# Designing an antibody against a HicB antitoxin

The target is a HicB family antitoxin from a type II toxin-antitoxin system of Vampirovibrio sp., and the binder is an antibody Fv.

Target sequence: MSNSNEKNLEYYLALPWSFSIEKKNDAGEYYFARVNELKCFTHGQTADEAMKNIMEALQLHIEASIEDGTPIQEPPKPEEFKGQIAYRTKPEKHYQIAKEANRRNISINKLIDQAVDSVISA

Starting heavy and light chains: VH: QVQLQQSGAEVMKPGASVKISCKGTGYKKIWLATEWVKQRPGHGLERIGEIHPGLGTINYNEKFRGKATFTADKSSKTAYMQLSSLTSEDSAVYYCARIGYGPYSLDYWGQGTSVTVSS VL: DVLMTQTPLSLPVSLGDQASISCRSSQSLLDSNGYTYLEWYLQKPGQSPKLLIYKVSDRASGVPDRFSGSGSGTDFTLKISRVEAEDLGVYYCFQDLDLPFTFGGGTKLEIK

The predicted pose of the binder on its target:
Amino acid sequence: MSNSNEKNLEYYLALPWSFSIEKKNDAGEYYFARVNELKCFTHGQTADEAMKNIMEALQLHIEASIEDGTPIQEPPKPEEFKGQIAYRTKPEKHYQIAKEANRRNISINKLIDQAVDSVISA
Amino acid sequence: QVQLQQSGAEVMKPGASVKISCKGTGYKKIWLATEWVKQRPGHGLERIGEIHPGLGTINYNEKFRGKATFTADKSSKTAYMQLSSLTSEDSAVYYCARIGYGPYSLDYWGQGTSVTVSS
Amino acid sequence: DVLMTQTPLSLPVSLGDQASISCRSSQSLLDSNGYTYLEWYLQKPGQSPKLLIYKVSDRASGVPDRFSGSGSGTDFTLKISRVEAEDLGVYYCFQDLDLPFTFGGGTKLEIK
Repeated sequence: MSNSNEKNLEYYLALPWSFSIEKKNDAGEYYFARVNELKCFTHGQTADEAMKNIMEALQLHIEASIEDGTPIQEPPKPEEFKGQIAYRTKPEKHYQIAKEANRRNISINKLIDQAVDSVISA
Repeated sequence: QVQLQQSGAEVMKPGASVKISCKGTGYKKIWLATEWVKQRPGHGLERIGEIHPGLGTINYNEKFRGKATFTADKSSKTAYMQLSSLTSEDSAVYYCARIGYGPYSLDYWGQGTSVTVSS
Repeated sequence: DVLMTQTPLSLPVSLGDQASISCRSSQSLLDSNGYTYLEWYLQKPGQSPKLLIYKVSDRASGVPDRFSGSGSGTDFTLKISRVEAEDLGVYYCFQDLDLPFTFGGGTKLEIK
């Protein structure tokens, strides 16, 4: 075990990696799996097999990167986001946004949040 | 640090088979997947498939199933691709590439192996 | 298979010019996880391909900031703000959303 101040295998495996598993039919039935933040993917005949394979692939990827000394870009963590977003748009759209926010008697920020909610499915 | 060295150019007759090697250096213990890519003049790049010796998995683009066969030797960190029943359509430069570490941050590509199938 | 169509096939430029290369996919490259799986590669004369851009707009290590990628869904663009001699070669877009992973046909950037 490396000491807790170094970024070792245990540190990286605990990060909030995002996984995708998808059923495919293009050459018979199989499952395609990936670690979204890395170029790390595999497949399996079942969802369980694909999930087992992608977890092993992630560990091998991290071990190889540490062995080679190559930096591993970490997945984004929720606490790294402060809720501040710079939105830049054309003057014409800015006018329309302001006009609509006023019509609804809400702030521009609230109007933008409502529009974004429909996209991110929360 | 990781370097991929491919075997030399091959001039082959139709119907023969050829085996291309891709040797990795600069690895210590862990060996990740090796991808194979075909480049015909005027046709750009085409992915053939991959072999992941650590996982024991192989993926072929269906177009190349039966044409290409992947094997690997873990001790020498060498991947192989055999092309069978060669035709003029198989004349191309073939690259091996290995997935870099981190999120798409490094690519490792071999120098390419030219295969010429002459009648 | 996801078809990747690049335009133009050949792009003659003068050094110092801005260059713009288009890539269109036959289906959206946006996955349900919110990521878009589009990469750009450069193959300089006599060399192997090298990664320039991943996830539409993220530059690979060591790639100058004169290279920028943009787009969404099925339409993508690579821009070079000031072309230098070392930028000459063939540019390929590449999708790694859906197997088989596929390249575009290539765009040759060359001196006018």

The site joins a helical face, spanning target E56 to D68, to strands bearing F32, R34 and F41 and to nearby loops. Numbering is sequential along each chain, and antibody residues are marked heavy or light.

However believable they seem, all structures and binding effects here are computed, not measured. Each trial mutates the baseline, the best design so far.

## The light chain and heavy CDR3

What happens when light E39K and light L97E are made together? The pair brings a large predicted loss. Light E39 forms a salt bridge with target K39, and the backbone of light L97 hydrogen-bonds to target R34. A lysine facing a lysine may be repelled, but the variant has no reliable modelled pose, so neither mutation can be singled out.

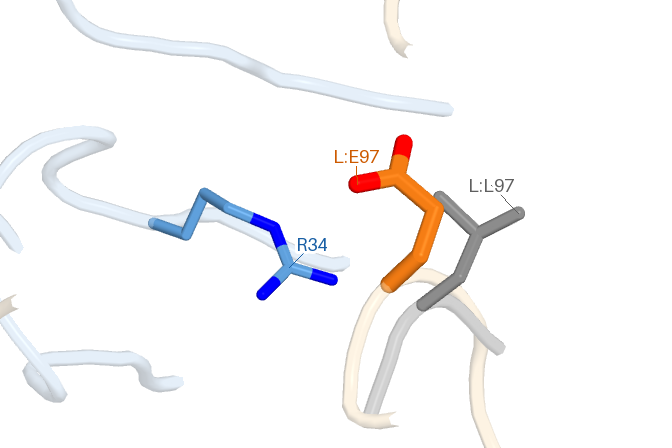
Light L97E, overlaid on the earlier pose near target R34, with the old side chain gray, the new one orange and target residues blue. The close-ups each come from a single predicted structure, whose polar contacts are dashed; the description keeps to bonds found in a majority of the models.

How does heavy Y101S fare in CDR3? It gives a predicted gain and becomes the baseline. The tyrosine rests against target A64, S65, D68 and T70. Serine still touches A64 and S65 but hydrogen-bonds to D68 and T70. Heavy R98 also gains a salt bridge with target D68, and the heavy G102 backbone bonds to target S65. Removing the ring probably lets the loop settle against the helix's polar end.

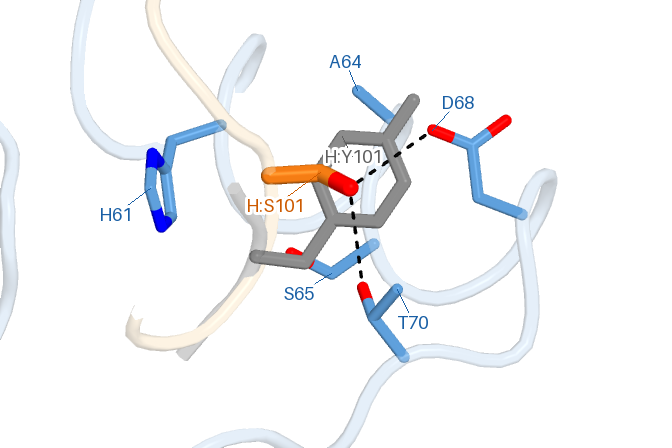
Heavy Y101S beside target H61, A64, S65, D68 and T70.

## Heavy CDR1, CDR2 and their surroundings

What comes of heavy G54N with light L99Q? Another predicted gain follows, and both are carried forward. Heavy G54 only grazes target L60, and asparagine only grazes E56 and L60. Light L99 lies against target Y30 and F32, whereas glutamine keeps just F32, and neighboring light P100 now meets target D26. These modest shifts do not clearly explain the gain or assign it to either mutation.

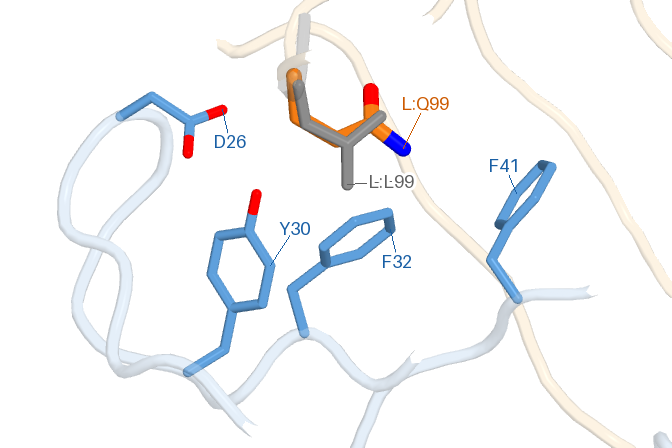
Light L99Q among target D26, Y30, F32 and F41.

What do heavy N54I and heavy Y104L do together? Predicted binding is essentially unchanged, so the baseline stays. Isoleucine makes firmer hydrophobic contact with target L60 than asparagine does. Heavy 104 trades the tyrosine's contact with target T70 for a backbone hydrogen bond to target K39. Meanwhile, heavy I30 loses its packing against target L60 and E67, so the changes may cancel.

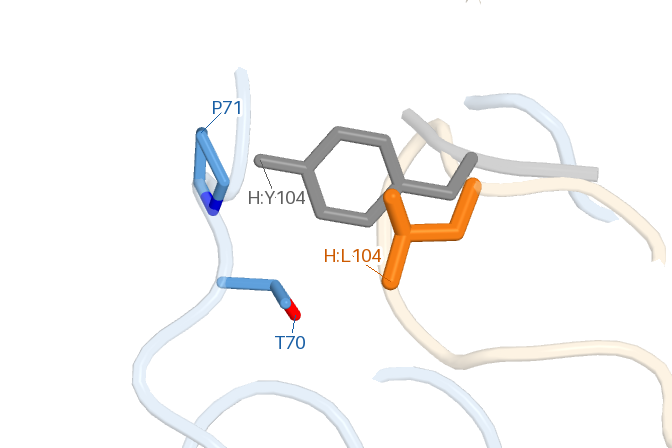
Heavy Y104L near target T70 and P71.

And if heavy Y104L is paired with heavy I30L? The result is a predicted loss. Heavy 104 makes the same trade. In CDR1, leucine preserves the isoleucine's contacts with target L60, E63 and A64 and its backbone bond to E67, but no longer nestles against E67. Light Y37 also leaves target R34. Isoleucine may fit this helix better, although the comparison with the previous trial is clouded by its N54I mutation.

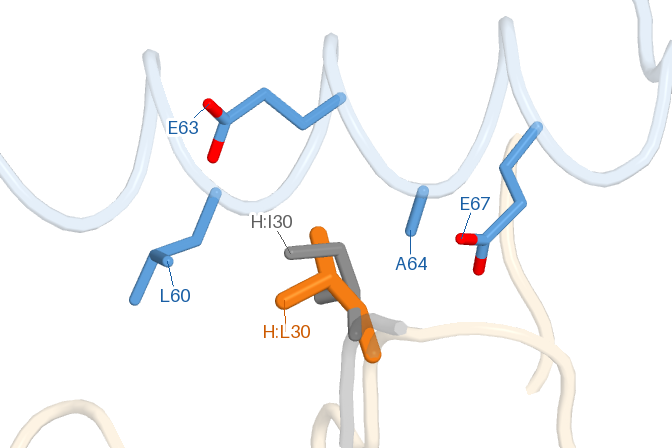
Heavy I30L against target L60, E63, A64 and E67.

What is the effect of heavy T57I with light D31G? Together they produce a predicted loss. Heavy T57 skims target T42, H43 and N53, and isoleucine sits more closely against H43 and N53. Light D31 lightly touches target R34, while glycine has no lasting contact, and light Y37 loses its hydrogen bond to R34. Either a greasy group among polar residues or the removal of an acid near arginine could be responsible.

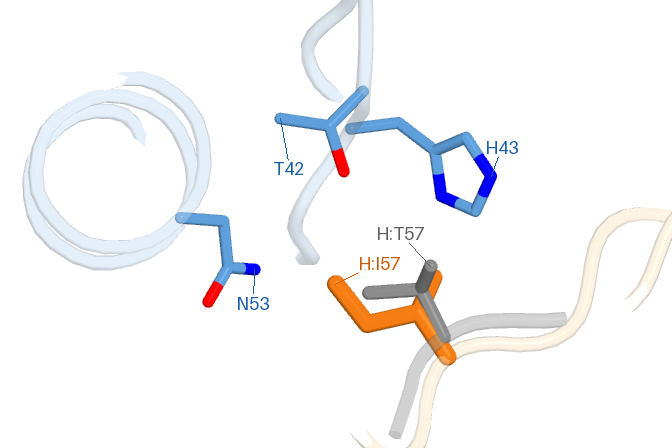
Heavy T57I beside target T42, H43 and N53.

Where do heavy L55F and light Y37H lead? They yield no clear predicted gain or loss, and neither is kept. Phenylalanine covers target E56, A57 and L60 as leucine does, and also reaches N53. Histidine retains the tyrosine's hydrogen bond to target R34 but not its packing there. Heavy 55 appears to have room for a ring, though any benefit could be masked by the light mutation.

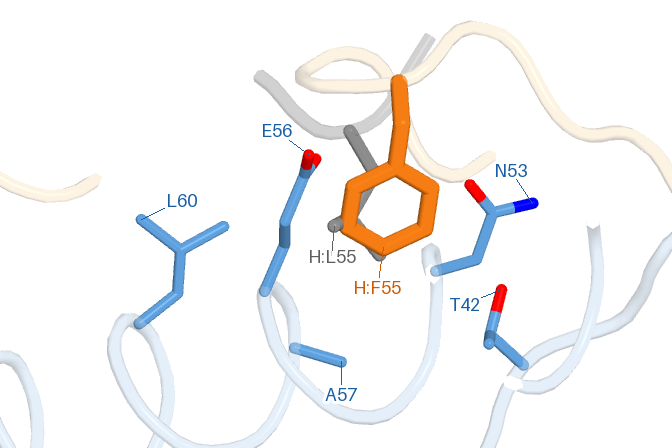
Heavy L55F near target T42, N53, E56, A57 and L60.

## Heavy CDR3 at the end of the helix

How does heavy S101L compare with the baseline? It shows a predicted loss. Leucine touches target H61, A64, D68 and T70 but cannot make the serine's hydrogen bonds to D68 and T70. The heavy G102 backbone also loses its bonds to target S65 and T70. As with tyrosine, a bulky side chain seems to obstruct this polar network.

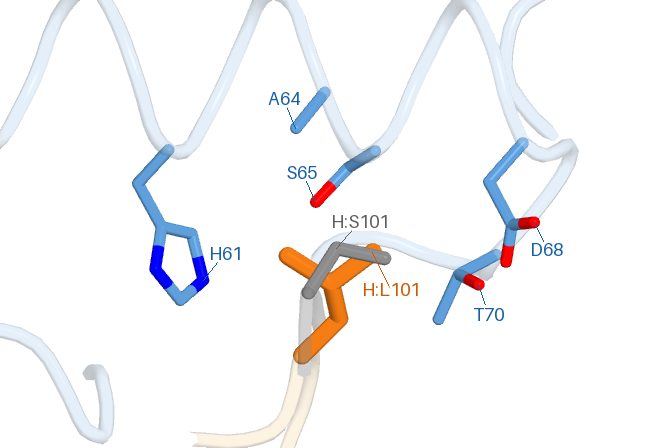
Heavy S101L among target H61, A64, S65, D68 and T70.

What about heavy G102A with heavy P103R? A predicted loss results. The glycine's backbone hydrogen bonds to target H61, S65 and T70 give way to simple contact between alanine and T70. Proline leans on target P71, whereas arginine merely brushes the similarly charged target K39. Glycine's unusual backbone freedom and proline's rigidity may together shape this turn, but their roles are not separated here.

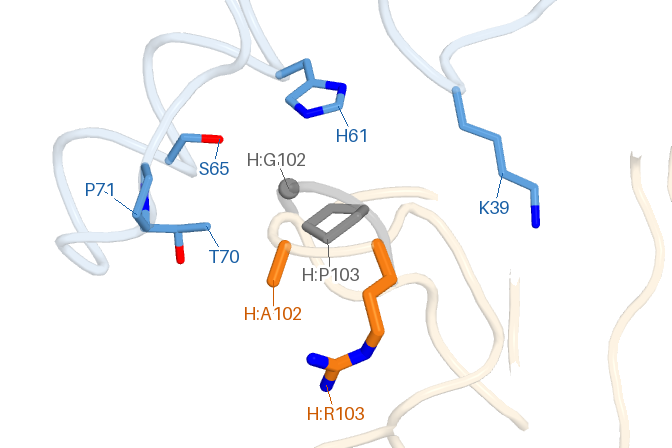
Heavy G102A and P103R near target K39, H61, S65, T70 and P71.

What does heavy R98N do alone? It causes a predicted loss. Arginine forms a salt bridge with target D68, while the shorter, neutral asparagine holds no steady contact. The heavy G102 bonds to target H61 and S65 disappear too, suggesting that the charge pair helps position the whole loop.

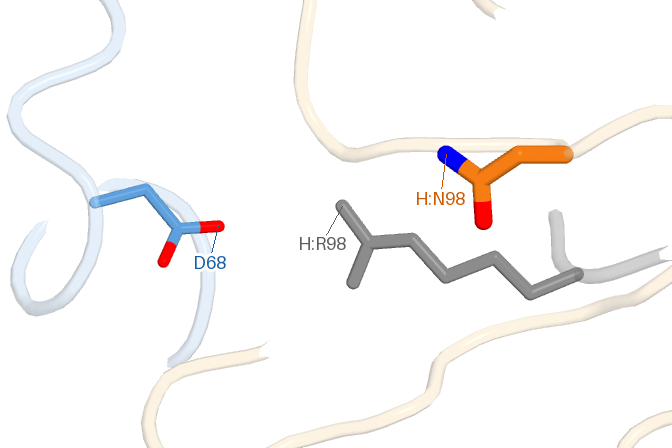
Heavy R98N and target D68.

## Across the heavy and light loops

What follows from light N33D in CDR1? This mutation also gives a predicted loss. Asparagine touches target N36 and hydrogen-bonds to its backbone, while aspartate keeps only the touch. Although light Y37 picks up a bond to that backbone, the likely problem is that aspartate lacks the amide's hydrogen donor and brings a negative charge near target E37.

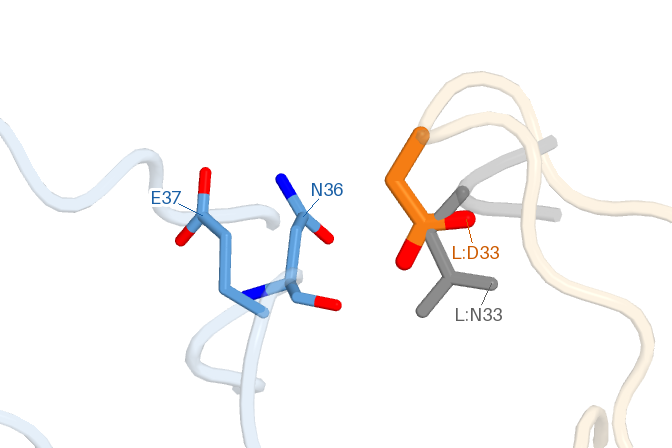
Light N33D beside target N36 and E37.

How do heavy L55I and heavy R98H fare as a pair? The predicted loss is large. Isoleucine retains the leucine's contacts with target E56, A57 and L60 and adds N53. Histidine loses the arginine's salt bridge to target D68, and bonds from heavy S101 to target T70 and heavy G102 to target H61 and S65 vanish. The resemblance to R98N points toward heavy 98, without clearing L55I.

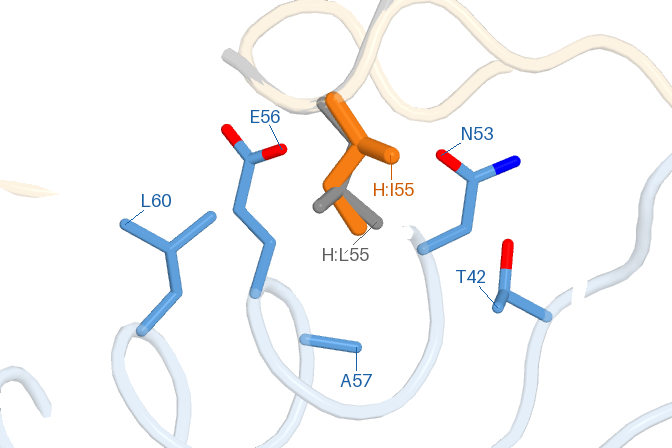
Heavy L55I near target T42, N53, E56, A57 and L60.

What happens with heavy L32I in CDR1? The swap leads to a predicted loss. Leucine spans target L60 and A64, but isoleucine reaches only A64, and heavy I30 stops packing against target E67. Both side chains are hydrophobic and equal in size, so the position of the branch probably matters.

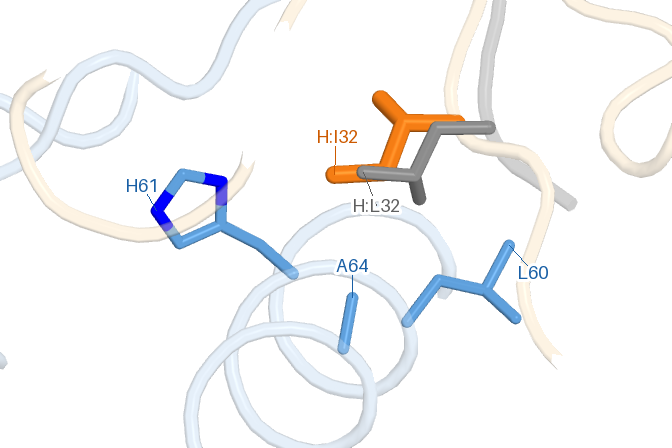
Heavy L32I facing target L60, H61 and A64.

What do light L97V and light D98T bring to CDR3? They deliver a predicted gain, and both join the baseline. Light D98 pairs with target K24 but sits near the like charge of target E22. Neutral threonine hydrogen-bonds to both, plausibly relieving repulsion. Valine gives up the leucine's backbone bond to target R34 and only grazes F32 and R34, while light D31 gains a salt bridge with R34. The light E39 bridge to target K39 is lost, so it appears dispensable here. Neither mutation is tested alone.

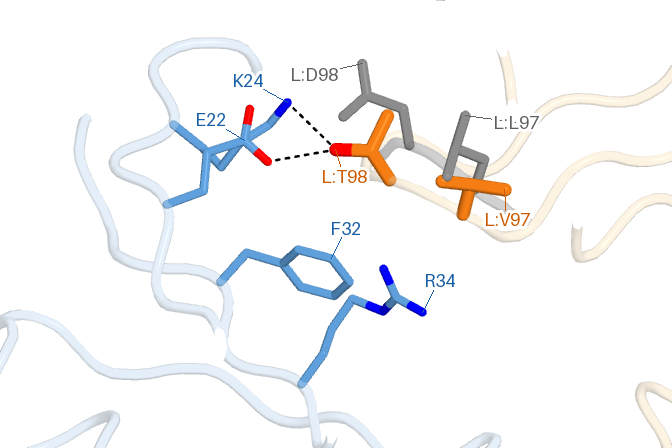
Light D98T and L97V near target E22, K24, F32 and R34.

What is the result of heavy S101T with light N33D? The combination suffers a large predicted loss. Threonine keeps the serine's hydrogen bond to target T70 but not to D68, and heavy G102 loses its bonds to target H61 and S65. Light 33 again loses its bond to the target N36 backbone. N33D is unfavorable alone on the earlier baseline, so blame is uncertain, but even threonine's extra methyl may crowd the heavy loop.

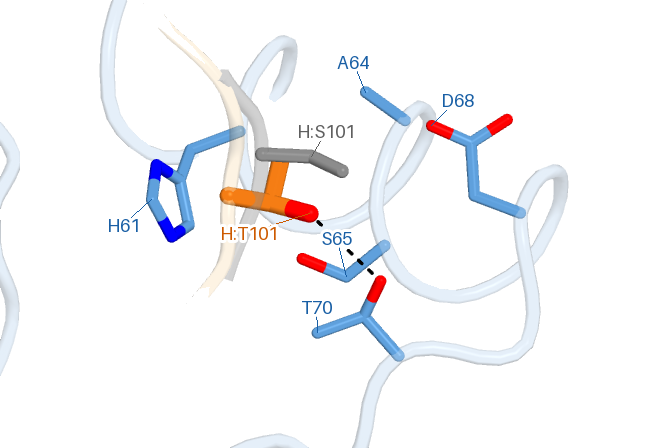
Heavy S101T among target H61, A64, S65, D68 and T70.

## The resulting interface

The best design overall carries heavy G54N and Y101S with light L97V, D98T and L99Q. It shows a large predicted gain over the start, and its interface is modelled with confidence.

Final sequences: VH: QVQLQQSGAEVMKPGASVKISCKGTGYKKIWLATEWVKQRPGHGLERIGEIHPNLGTINYNEKFRGKATFTADKSSKTAYMQLSSLTSEDSAVYYCARIGSGPYSLDYWGQGTSVTVSS VL: DVLMTQTPLSLPVSLGDQASISCRSSQSLLDSNGYTYLEWYLQKPGQSPKLLIYKVSDRASGVPDRFSGSGSGTDFTLKISRVEAEDLGVYYCFQDVTQPFTFGGGTKLEIK

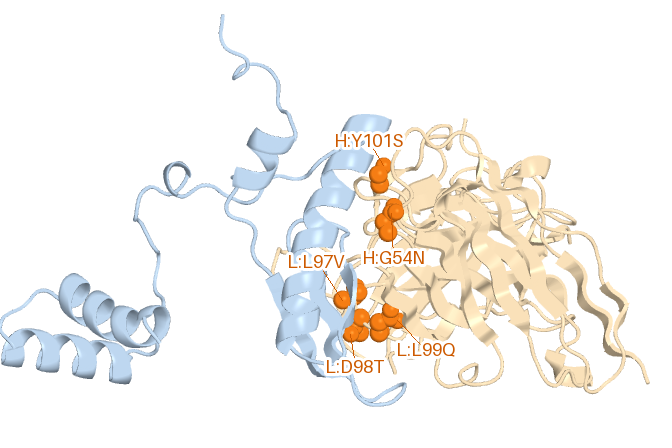
The final complex, with the target pale blue, the antibody pale orange and side chains that differ from the start as orange spheres.

At the helix's polar end, the predictions favor arginine at heavy 98 for target D68 and a small serine at heavy 101 for target D68 and T70, followed by the glycine and proline turn. Along its hydrophobic stretch, around target L60 and A64, they favor leucine at heavy 32 and, less certainly, isoleucine at heavy 30. Heavy L55 also covers this helix, while heavy I99 and light F101 supply hydrophobic contact with target F41, though those two are never varied.

On the light side, the predictions favor an amide at 33 for target N36 and, tentatively, a neutral hydroxyl at 98 between target E22 and K24. Light D31 and D96 provide acidic partners for target R34 and K39. The modelled results argue against bulk at heavy 101, removing the charge at heavy 98, placing acids near the target's own, and assuming that leucine and isoleucine are interchangeable.